# Interface requirements of a minibinder against an Nmd3 N-terminal domain-containing protein

The starting design is a 67-residue, three-helix minibinder that lays its first and third helices against a largely helical surface of an Nmd3 N-terminal domain-containing protein from Nanoarchaeota. All structures are computed, and every effect on binding reflects an interface score rather than an experiment.

Target sequence: MKRTCPSCGREVNKLYNGLCYKCYKKTKSPIEEIKKVYICRYCSRIRYKNKWVDSVNGKYIAKYIICNNCKGYIKKYNLILQFRNIDITIKDLLSNLIKNNKDIVKKIDYKDDNNFDIYLYVKKGALNKYIRLLKAYGKIKITRKLYGYNKNNGRKVYITTILTYNL

Starting design: MSEERRQEFLRLVDEAIEDMEEDIRREAKENGGSEEEVYDTWGYGLAIILIKALARLKIKNEERESQ

Computed backbone of the complex, before any changes:
């Protein structure tokens, strides 16, 4: 005598607690265990059992960290334009620069209306153009600081700072 | 600042911008990229925007001090 599973509609010879065996086994799922995961504070990616995953099923306890990718993103710049003693207000200009140049302008450290730092990532060829352009406005000071080494070729990577003052 | 010094400054600014624009064309040609890519993603366009903005501000401040 065939019976119909009310959950899936499968015809079977025997029911288990009113269900076919396949559906019955689903009701006997083990008690969910609480999983321990790491979640990146910035990108929200989850690390579970030493692998980065898109999601984790069930209950979990999270510890918040900063993943290596986001650590690199936060520090990835090669040029700092320091403006000191500048008689300007540039909030709208800086907002447009950020909005239109997200790949290049990494952050702006706005000390006050007359003193600020712009953190940039530019191609090496463009770096010398910033030096030449800023010399046209007055006194500049250029410094270079070793930042690290390129992972692909081992060459030194510098951060260049161009101080421009008394505009 | 005298008017002569201001006009010389503006001439120097215009020359720097023209030089940068020529550099954009040269870099695109030499590297097989578009001028738009060099302008938008290499940092050249941002440099031009900054020089124009700073030039306008310097002139505005000089005019205010002369009045």
């Amino acid at each position: 005598m065939k019976r119909t599973c009310p959950s899936c509609g499968r015809e079977v010879n025997k029911l288990y607690n009113g269900l076919c065996y396949k559906c019955y086994k689903k009701t006997k799922s083990p008690i969910e265990e609480i999983k321990k995961v790491y979640i990146c504070r910035y990108c929200s990616r989850i690390r579970y059992k030493n692998k980065w995953v898109d999601s984790v099923n069930g209950k979990y306890i999270a510890k918040y960290i900063i993943c290596n990718n986001c650590k690199g993103y936060i520090k990835k710049y090669n040029l700092i334009l320091q403006f000191r003693n500048i008689d300007i207000t540039i909030k709208d200009l800086l907002s447009n620069l950020i909005k239109n140049n997200k790949d290049i302008v990494k952050k702006i450290d706005y000390k006050d209306d007359n003193n600020f730092d712009i953190y940039l990532y530019v191609k090496k060829g463009a770096l010398n153009k910033y030096i030449r352009l800023l010399k046209a406005y007055g006194k500049i000071k250029i410094t270079r600081k070793l930042y690290g080494y390129n992972k692909n070729n081992g060459r030194k990577v510098y951060i260049t700072t161009i101080l421009t003052y008394n505009l | 600042m005298s008017e002569e010094r201001r006009q010389e400054f503006l001439r120097l600014v215009d020359e720097a911008i023209e030089d940068m624009e020529e550099d954009i064309r040269r870099e695109a040609k030499e590297n097989g990229g578009s001028e738009e890519e060099v302008y938008d993603t290499w940092g050249y366009g941002l440099a031009i925007i900054l020089i124009k903005a700073l030039a306008r501000l310097k002139i505005k401040n000089e005019e205010r001090e002369s009045q």

The binder's first helix offers acidic side chains to the target's Lys129 and Arg132. Its second ends against the loop residue Lys123, and its third covers a hydrophobic surface that includes Leu93, Leu97, Tyr130, Leu133 and Tyr137. Below, every mutation is in the binder, and three-letter names denote target residues unless marked otherwise. Each candidate is made from, and compared with, the parent sequence, meaning the best design so far.

## 1. Positions 9, 51 and 54

This candidate changes phenylalanine 9 to leucine, isoleucine 51 to phenylalanine and leucine 54 to lysine, all at sites contacting Tyr137. Predicted binding is reduced, and no reliable pose emerges. One plausible cost is the charge placed where leucine met Phe83 and Tyr137.

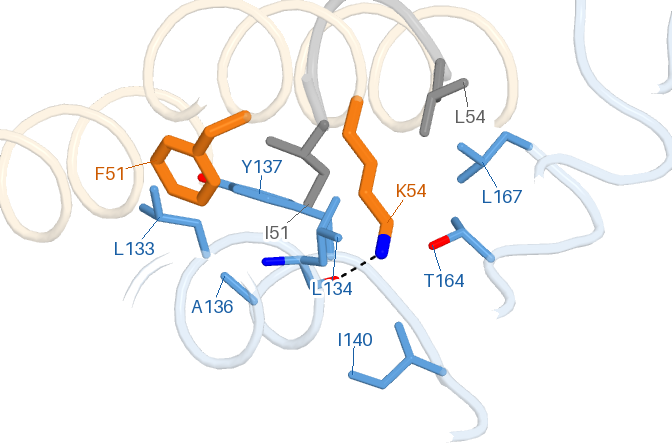
Leucine 54 to lysine and isoleucine 51 to phenylalanine near Leu133 and Tyr137, with old side chains gray, new ones orange and target residues blue. The close-ups each come from a single predicted structure, whose polar contacts are dashed; the description keeps to bonds found in a majority of the models.

## 2. Positions 42, 44, 51 and 54

Tryptophan 42 to phenylalanine and tyrosine 44 to valine alter contacts with Lys123, Ala126 and Lys129, while isoleucine 51 to asparagine and leucine 54 to isoleucine alter two with Tyr137. The candidate is inferior by the score. Its placement is uncertain, though the smaller residues at 42 and 44 may cover the target less well.

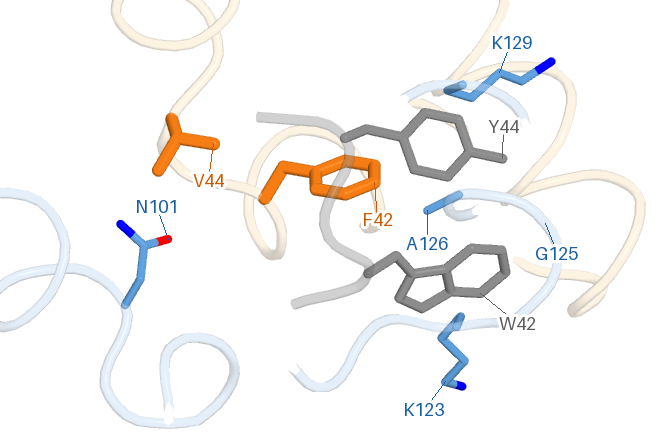
Tryptophan 42 to phenylalanine and tyrosine 44 to valine near Lys123, Ala126 and Lys129.

## 3. Positions 16, 35, 40 and 46

Leucine 46, which rests on Leu97 and Leu120, becomes phenylalanine. With it come alanine 16 to isoleucine and aspartate 40 to arginine, at sites grazing Leu133 and Ile104 respectively, and glutamate 35 to arginine, off the interface.

Predicted binding is improved, and all four mutations enter the parent sequence. The phenylalanine additionally reaches Asn101 and Tyr130, and the isoleucine lies against Arg132 and Leu133. Fuller hydrophobic packing is the likely reason, although no mutation is tested alone.

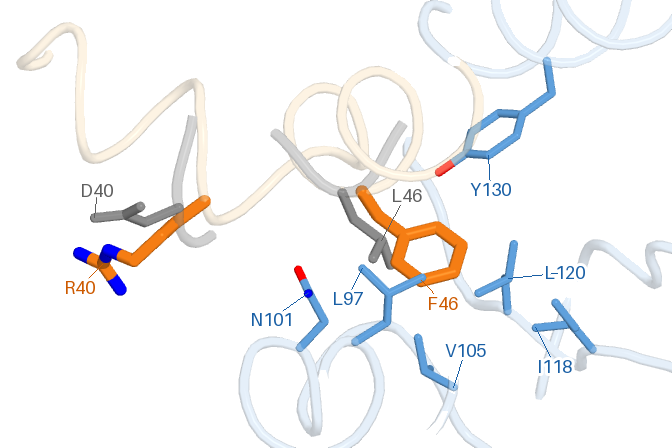
Leucine 46 to phenylalanine and aspartate 40 to arginine, with Leu97, Asn101, Leu120 and Tyr130.

## 4. Positions 23, 32, 44 and 57

The mutations are aspartate 23 to asparagine, glycine 32 to tyrosine, tyrosine 44 to leucine and leucine 57 to methionine. The original residues respectively pair with Lys129, graze Tyr60, and contact Ala126 and Ile90. Predicted binding is reduced, with no dependable model of the complex. Neutralizing a salt-bridge partner may contribute.

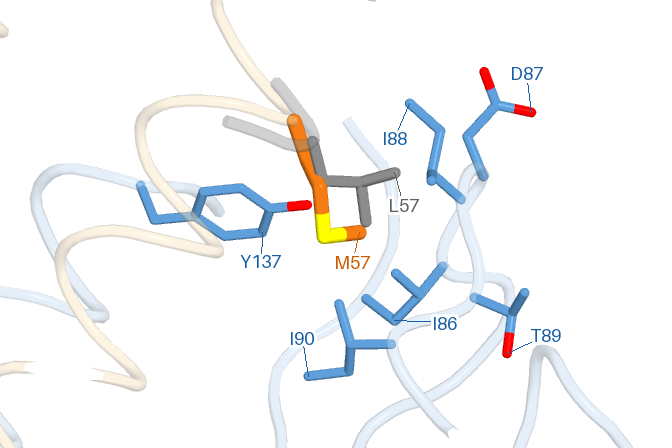
Leucine 57 to methionine beside Asp87 and Ile90.

## 5. Positions 38, 43, 54 and 57

Glycine 43, whose backbone hydrogen-bonds to Tyr130, becomes aspartate. Valine 38 to aspartate near Tyr64, leucine 54 to isoleucine on Tyr137 and leucine 57 to alanine on Ile90 accompany it. By the score this candidate is inferior, and its pose is unresolved. The binder's loop may need glycine's flexibility, and alanine offers little packing surface.

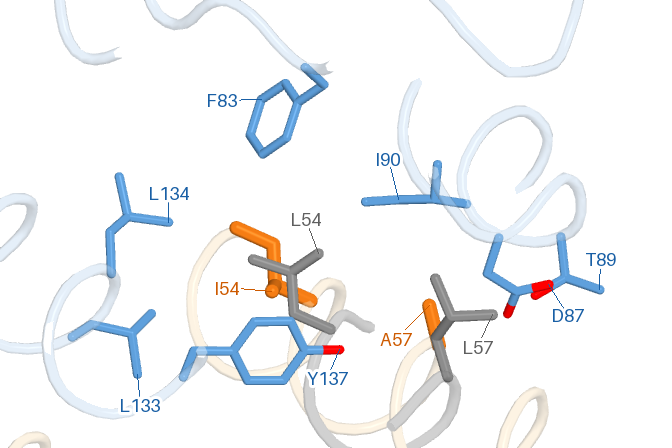
Leucine 54 to isoleucine and leucine 57 to alanine near Phe83, Ile90 and Tyr137.

## 6. Positions 31, 42 and 49

Tryptophan 42 to glutamate replaces a ring lying against Arg41, Tyr64 and Lys123. Asparagine 31 to leucine and isoleucine 49 to tryptophan affect sites touching Tyr60 and Leu97. Predicted binding is reduced. The glutamate forms a salt bridge with Arg41, the leucine meets Arg41 and Tyr64, and the new tryptophan spans Leu93 and Leu97. These gains may not repay the lost packing at 42.

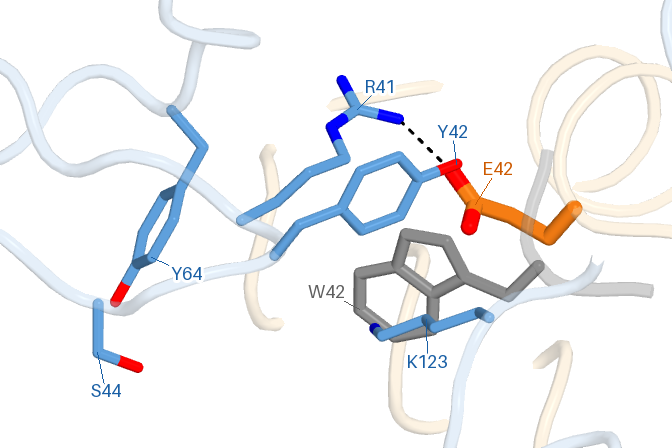
Tryptophan 42 to glutamate among Arg41, Tyr64 and Lys123.

## 7. Positions 15, 19, 42 and 47

Glutamate 15 to isoleucine and aspartate 19 to isoleucine remove acids near Arg132, the latter bridged to both it and Lys129. Tryptophan 42 to valine and alanine 47 to glutamate change residues on Lys123 and Tyr130. Predicted binding is greatly reduced. No pose is trustworthy, but lost charge pairing and an acid pressed against Tyr130 are both plausible penalties.

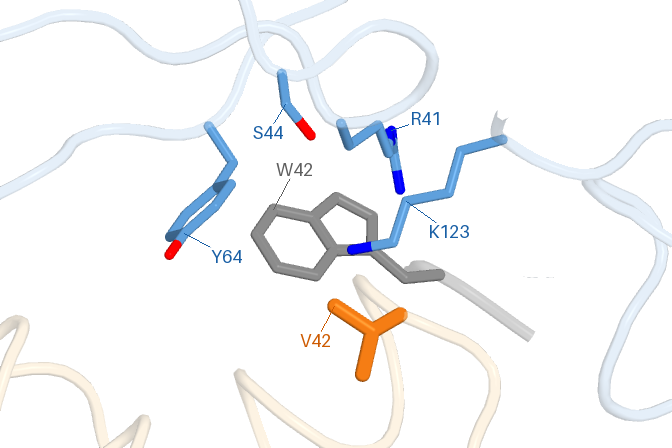
Tryptophan 42 to valine beside Arg41, Tyr64 and Lys123.

## 8. Positions 12, 19, 33 and 46

Phenylalanine 46, seated among Leu97, Leu120 and Tyr130, becomes tryptophan. The other mutations are leucine 12 to arginine on Ala136, aspartate 19 to threonine at Lys129 and Arg132, and glycine 33 to asparagine near Tyr64. The result is inferior by the score and cannot be placed confidently. Tryptophan may be too large, and threonine cannot form salt bridges.

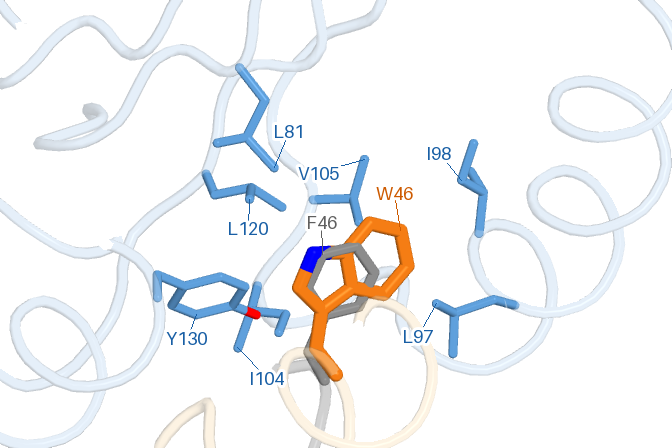
Phenylalanine 46 to tryptophan among Leu97, Leu120 and Tyr130.

## 9. Positions 51, 60 and 61

Isoleucine 51 to threonine shrinks a residue packed against Leu133. Lysine 60 to glutamate affects a site without steady contact, and asparagine 61 to lysine one that brushes Asp87.

Predicted binding is greatly improved, and this candidate becomes the parent sequence. Position 51 makes a backbone hydrogen bond to Tyr137, against which the binder's Phe9 and Ala55 now pack. The new lysine only grazes Leu167, and the glutamate stays free. A smaller residue at 51 may let the helices settle around Tyr137, though the charge changes could also matter.

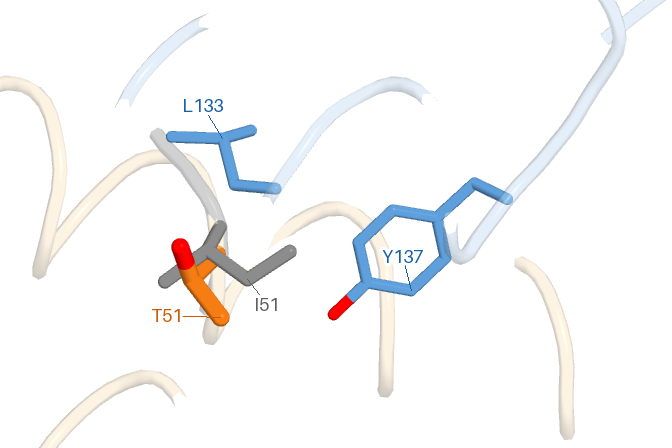
Isoleucine 51 to threonine beside Leu133 and Tyr137.

## 10. Positions 19, 20 and 47

Aspartate 19 to alanine and methionine 20 to glutamine change two partners of Lys129, while alanine 47 to leucine enlarges a residue on Tyr130. The candidate is far inferior by the score. Glutamine hydrogen-bonds to Lys129 and leucine touches it, but position 19 loses both salt bridges. The binder also shifts, breaking backbone hydrogen bonds from positions 42 and 43, perhaps because leucine acts as a wedge.

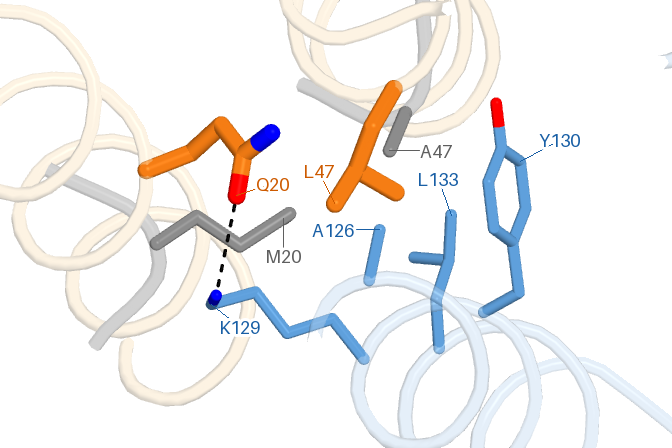
Alanine 47 to leucine and methionine 20 to glutamine near Lys129 and Tyr130.

## 11. Positions 47, 51 and 64

Alanine 47 to tyrosine, threonine 51 to phenylalanine and arginine 64 to tyrosine put rings at sites contacting Tyr130, Tyr137 and Asp87, respectively. Predicted binding is sharply reduced, leaving no credible pose. Crowding at 47 and 51 is a reasonable inference, as is loss of the Asp87 salt bridge.

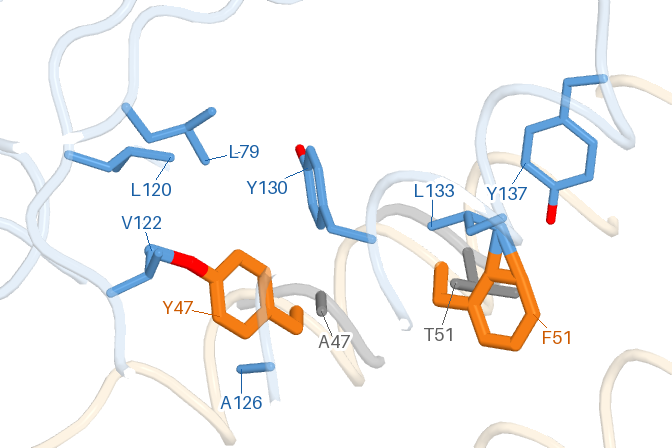
Alanine 47 to tyrosine and threonine 51 to phenylalanine near Tyr130, Leu133 and Tyr137.

## 12. Positions 31, 46 and 49

Phenylalanine 46 to tryptophan alters a residue enclosed by a pocket that includes Leu97, Ile98, Ile104 and Val105. Asparagine 31 to isoleucine and isoleucine 49 to tyrosine affect contacts with Tyr64 and Leu97. By the score, the result is far inferior. Tyrosine adds Leu93, but tryptophan leaves Ile98, Asn101, Ile104 and Val105 for Leu79, Leu81 and Val122, and the backbone bond to Lys123 disappears. The larger rings may unseat this region.

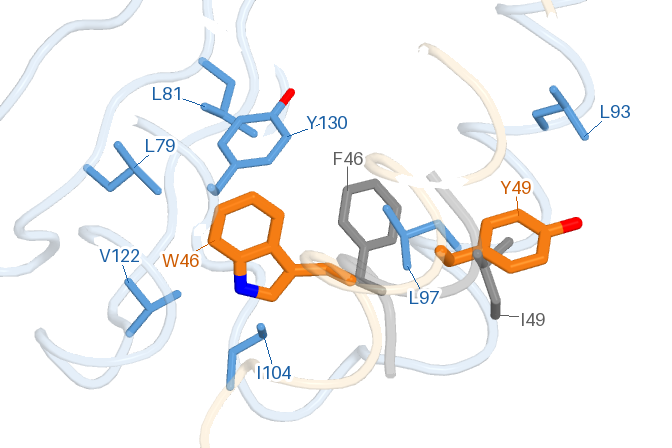
Phenylalanine 46 to tryptophan and isoleucine 49 to tyrosine near Leu81, Leu93 and Leu97.

## 13. Positions 9, 37, 43 and 44

Glycine 43 to aspartate and tyrosine 44 to lysine introduce charges where the binder meets Tyr130, Ala126 and Lys129. Phenylalanine 9 to isoleucine and glutamate 37 to aspartate change partners of Tyr137 and Arg41. Predicted binding is greatly reduced, and the complex is poorly defined. As in candidate 5, the loop may not accommodate aspartate.

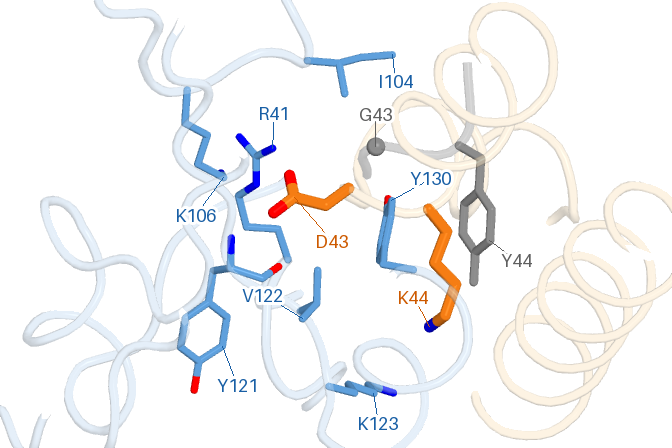
Glycine 43 to aspartate and tyrosine 44 to lysine near Val122, Lys123 and Tyr130.

## 14. Positions 12, 23, 40 and 57

Aspartate 23 to alanine and arginine 40 to phenylalanine replace the salt-bridge partners of Lys129 and Asp103. Leucine 12 to glutamate near Ala136 and leucine 57 to glycine on Ile90 complete the set. The candidate is far inferior by the score. None of the new residues makes more than a glancing contact, and packing gained elsewhere apparently cannot compensate.

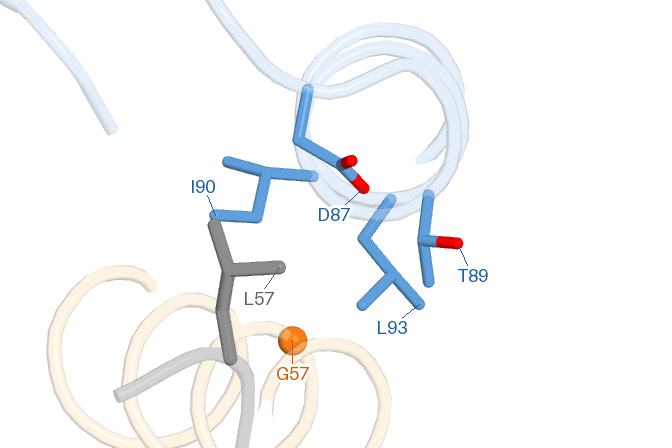
Leucine 57 to glycine beside Thr89, Ile90 and Leu93.

## 15. Positions 19, 23, 31 and 64

Aspartate 19 to leucine, aspartate 23 to lysine and arginine 64 to valine alter salt bridges with Lys129, Arg132 and Asp87. Asparagine 31, whose backbone bonds to Tyr64, becomes tyrosine. Predicted binding is strongly reduced, with no settled pose. Beyond the lost pairings, the new lysine probably repels Lys129.

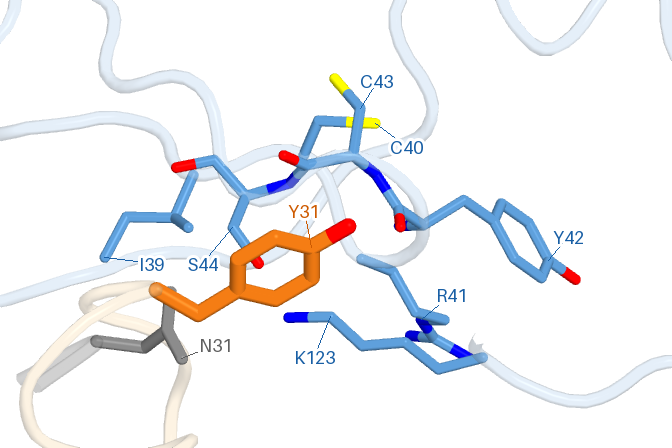
Asparagine 31 to tyrosine near Arg41 and Tyr42 of the target.

## 16. Positions 12, 19, 23 and 37

Aspartate 19 to asparagine and aspartate 23 to threonine neutralize both acids paired with Lys129. Leucine 12 to alanine lies near Ala136, and glutamate 37 to leucine replaces a partner of Arg41. This candidate is far inferior by the score. Asparagine and threonine both hydrogen-bond to Lys129, and the new leucine rests on Arg41 and Tyr64, suggesting that neutral contacts substitute poorly for charge pairs.

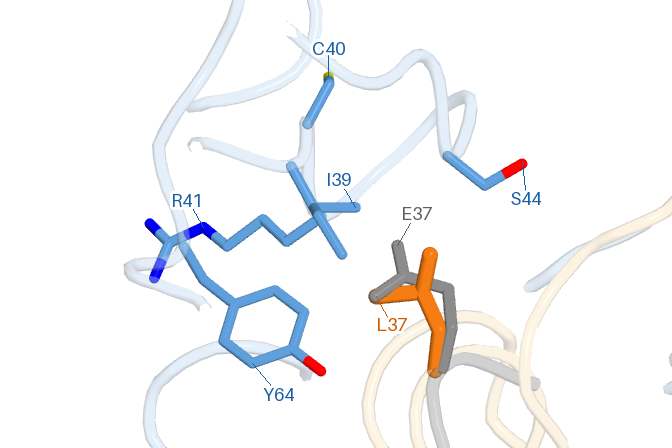
Glutamate 37 to leucine beside Arg41 and Tyr64.

## 17. Positions 19, 27, 40 and 54

Aspartate 19 to leucine, glutamate 27 to arginine and arginine 40 to tyrosine change residues bridged to Lys129 and Arg132, to Lys123, and to Asp103. Leucine 54, on Tyr137, becomes lysine. Predicted binding is greatly reduced. Without a reliable structure, disrupted charge pairing and a lysine on a hydrophobic surface remain tentative explanations.

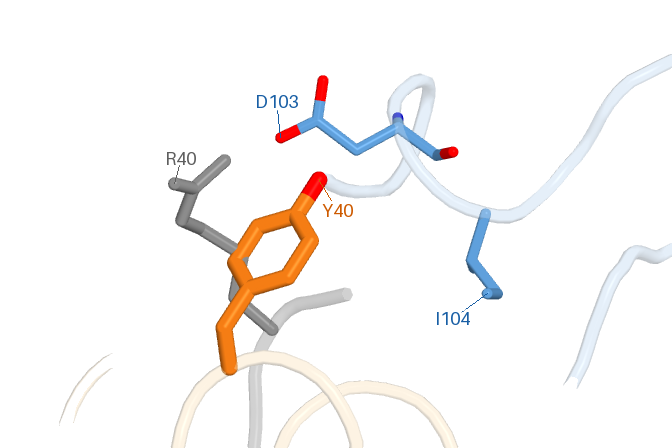
Arginine 40 to tyrosine near Asp103 and Ile104.

## 18. Positions 9, 13, 33 and 49

Phenylalanine 9 to isoleucine and valine 13 to alanine shrink residues that respectively contact and graze Tyr137. Isoleucine 49 to glycine removes a side chain lying on Leu97, while glycine 33 to leucine is off the interface.

Predicted binding is improved, and all four mutations are carried forward. Positions 9 and 13 make backbone hydrogen bonds to Tyr137, replacing that from 51. The binder's Leu12 gains Ala136 and Tyr137, and its Phe46 reaches Ile118, although the new glycine scarcely meets Leu97. Smaller side chains may permit a closer approach. Isoleucine 9 also appears in candidate 13, so it does not ensure a gain.

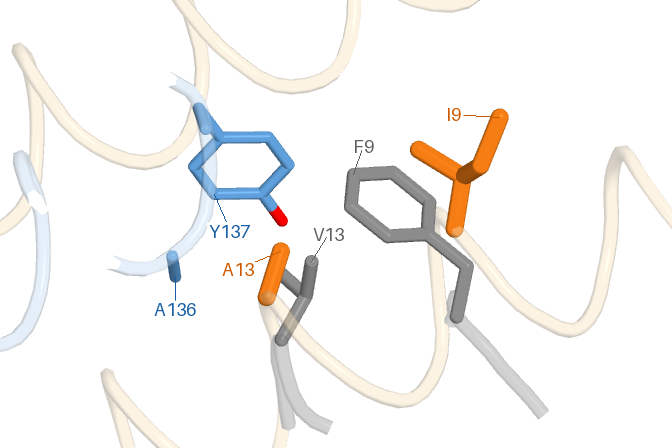
Phenylalanine 9 to isoleucine and valine 13 to alanine beside Ala136 and Tyr137.

## 19. Positions 15, 42, 47 and 55

Tryptophan 42 to aspartate, alanine 47 to valine and alanine 55 to tyrosine change residues on Lys123, Tyr130 and Tyr137. Glutamate 15, which brushes Arg132, becomes tryptophan. Predicted binding is reduced. The aspartate retains the Lys123 contacts and pairs with Arg41, and valine adds Lys129, but positions 9, 12 and 55 lose their hold on Tyr137. Added bulk at 47 or 55 may be responsible.

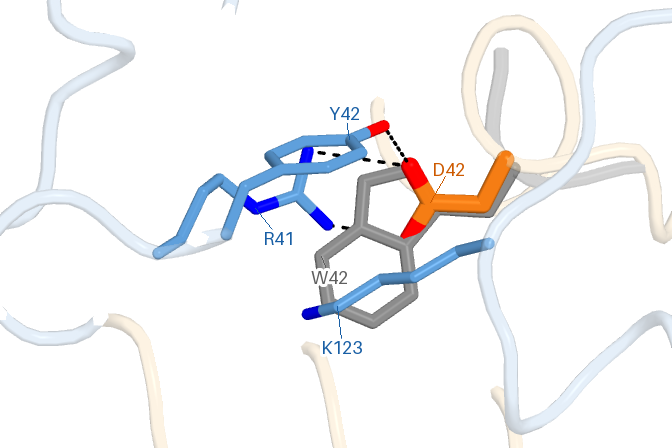
Tryptophan 42 to aspartate near Arg41 and Lys123.

## What the predictions favor

The best design is candidate 18, which also carries the mutations of candidates 3 and 9. It is far superior to the start by the score, and its interface is predicted with confidence.

Final design: MSEERRQEILRLADEIIEDMEEDIRREAKENGLSREEVYRTWGYGFAIGLTKALARLKIEKEERESQ

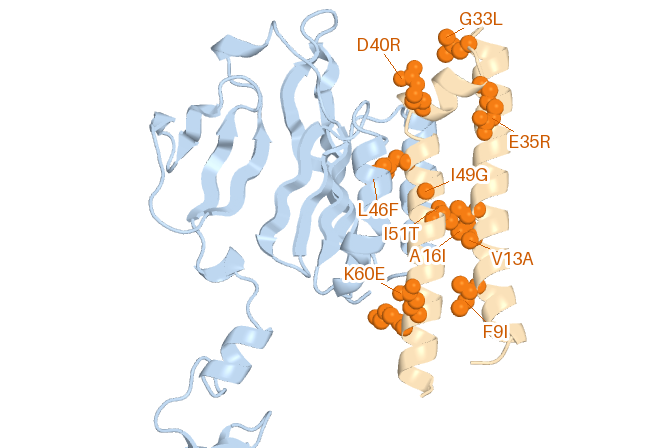
The final complex, with the target pale blue, the binder pale orange and side chains that differ from the start as orange spheres.

Because mutations always come in groups, the preferences of single positions are inferred. The most consistent is for acids at binder positions 19 and 23, facing Lys129 and Arg132: every candidate replacing either is inferior by the score, even when hydrogen bonds remain. Arginines at 40 and 64 provide the complementary charges for Asp103 and Asp87.

In the hydrophobic center, the predictions favor phenylalanine at 46 for the pocket between Leu97, Leu120 and Tyr130, supported by isoleucine at 16 and leucines at 12, 54 and 57. They also favor keeping tryptophan 42, glycine 43 and tyrosine 44, which hold the binder's turn against Lys123, Tyr130 and Ala126.

Around these anchors, the predictions favor small residues: alanine at 13, 47 and 55, glycine at 49 and threonine at 51. They argue against tryptophan at 46, anything larger than alanine at 47, aromatic rings at 49, 51 or 55, aspartate at 43, lysine at 54, and any loss of negative charge at 19 or 23.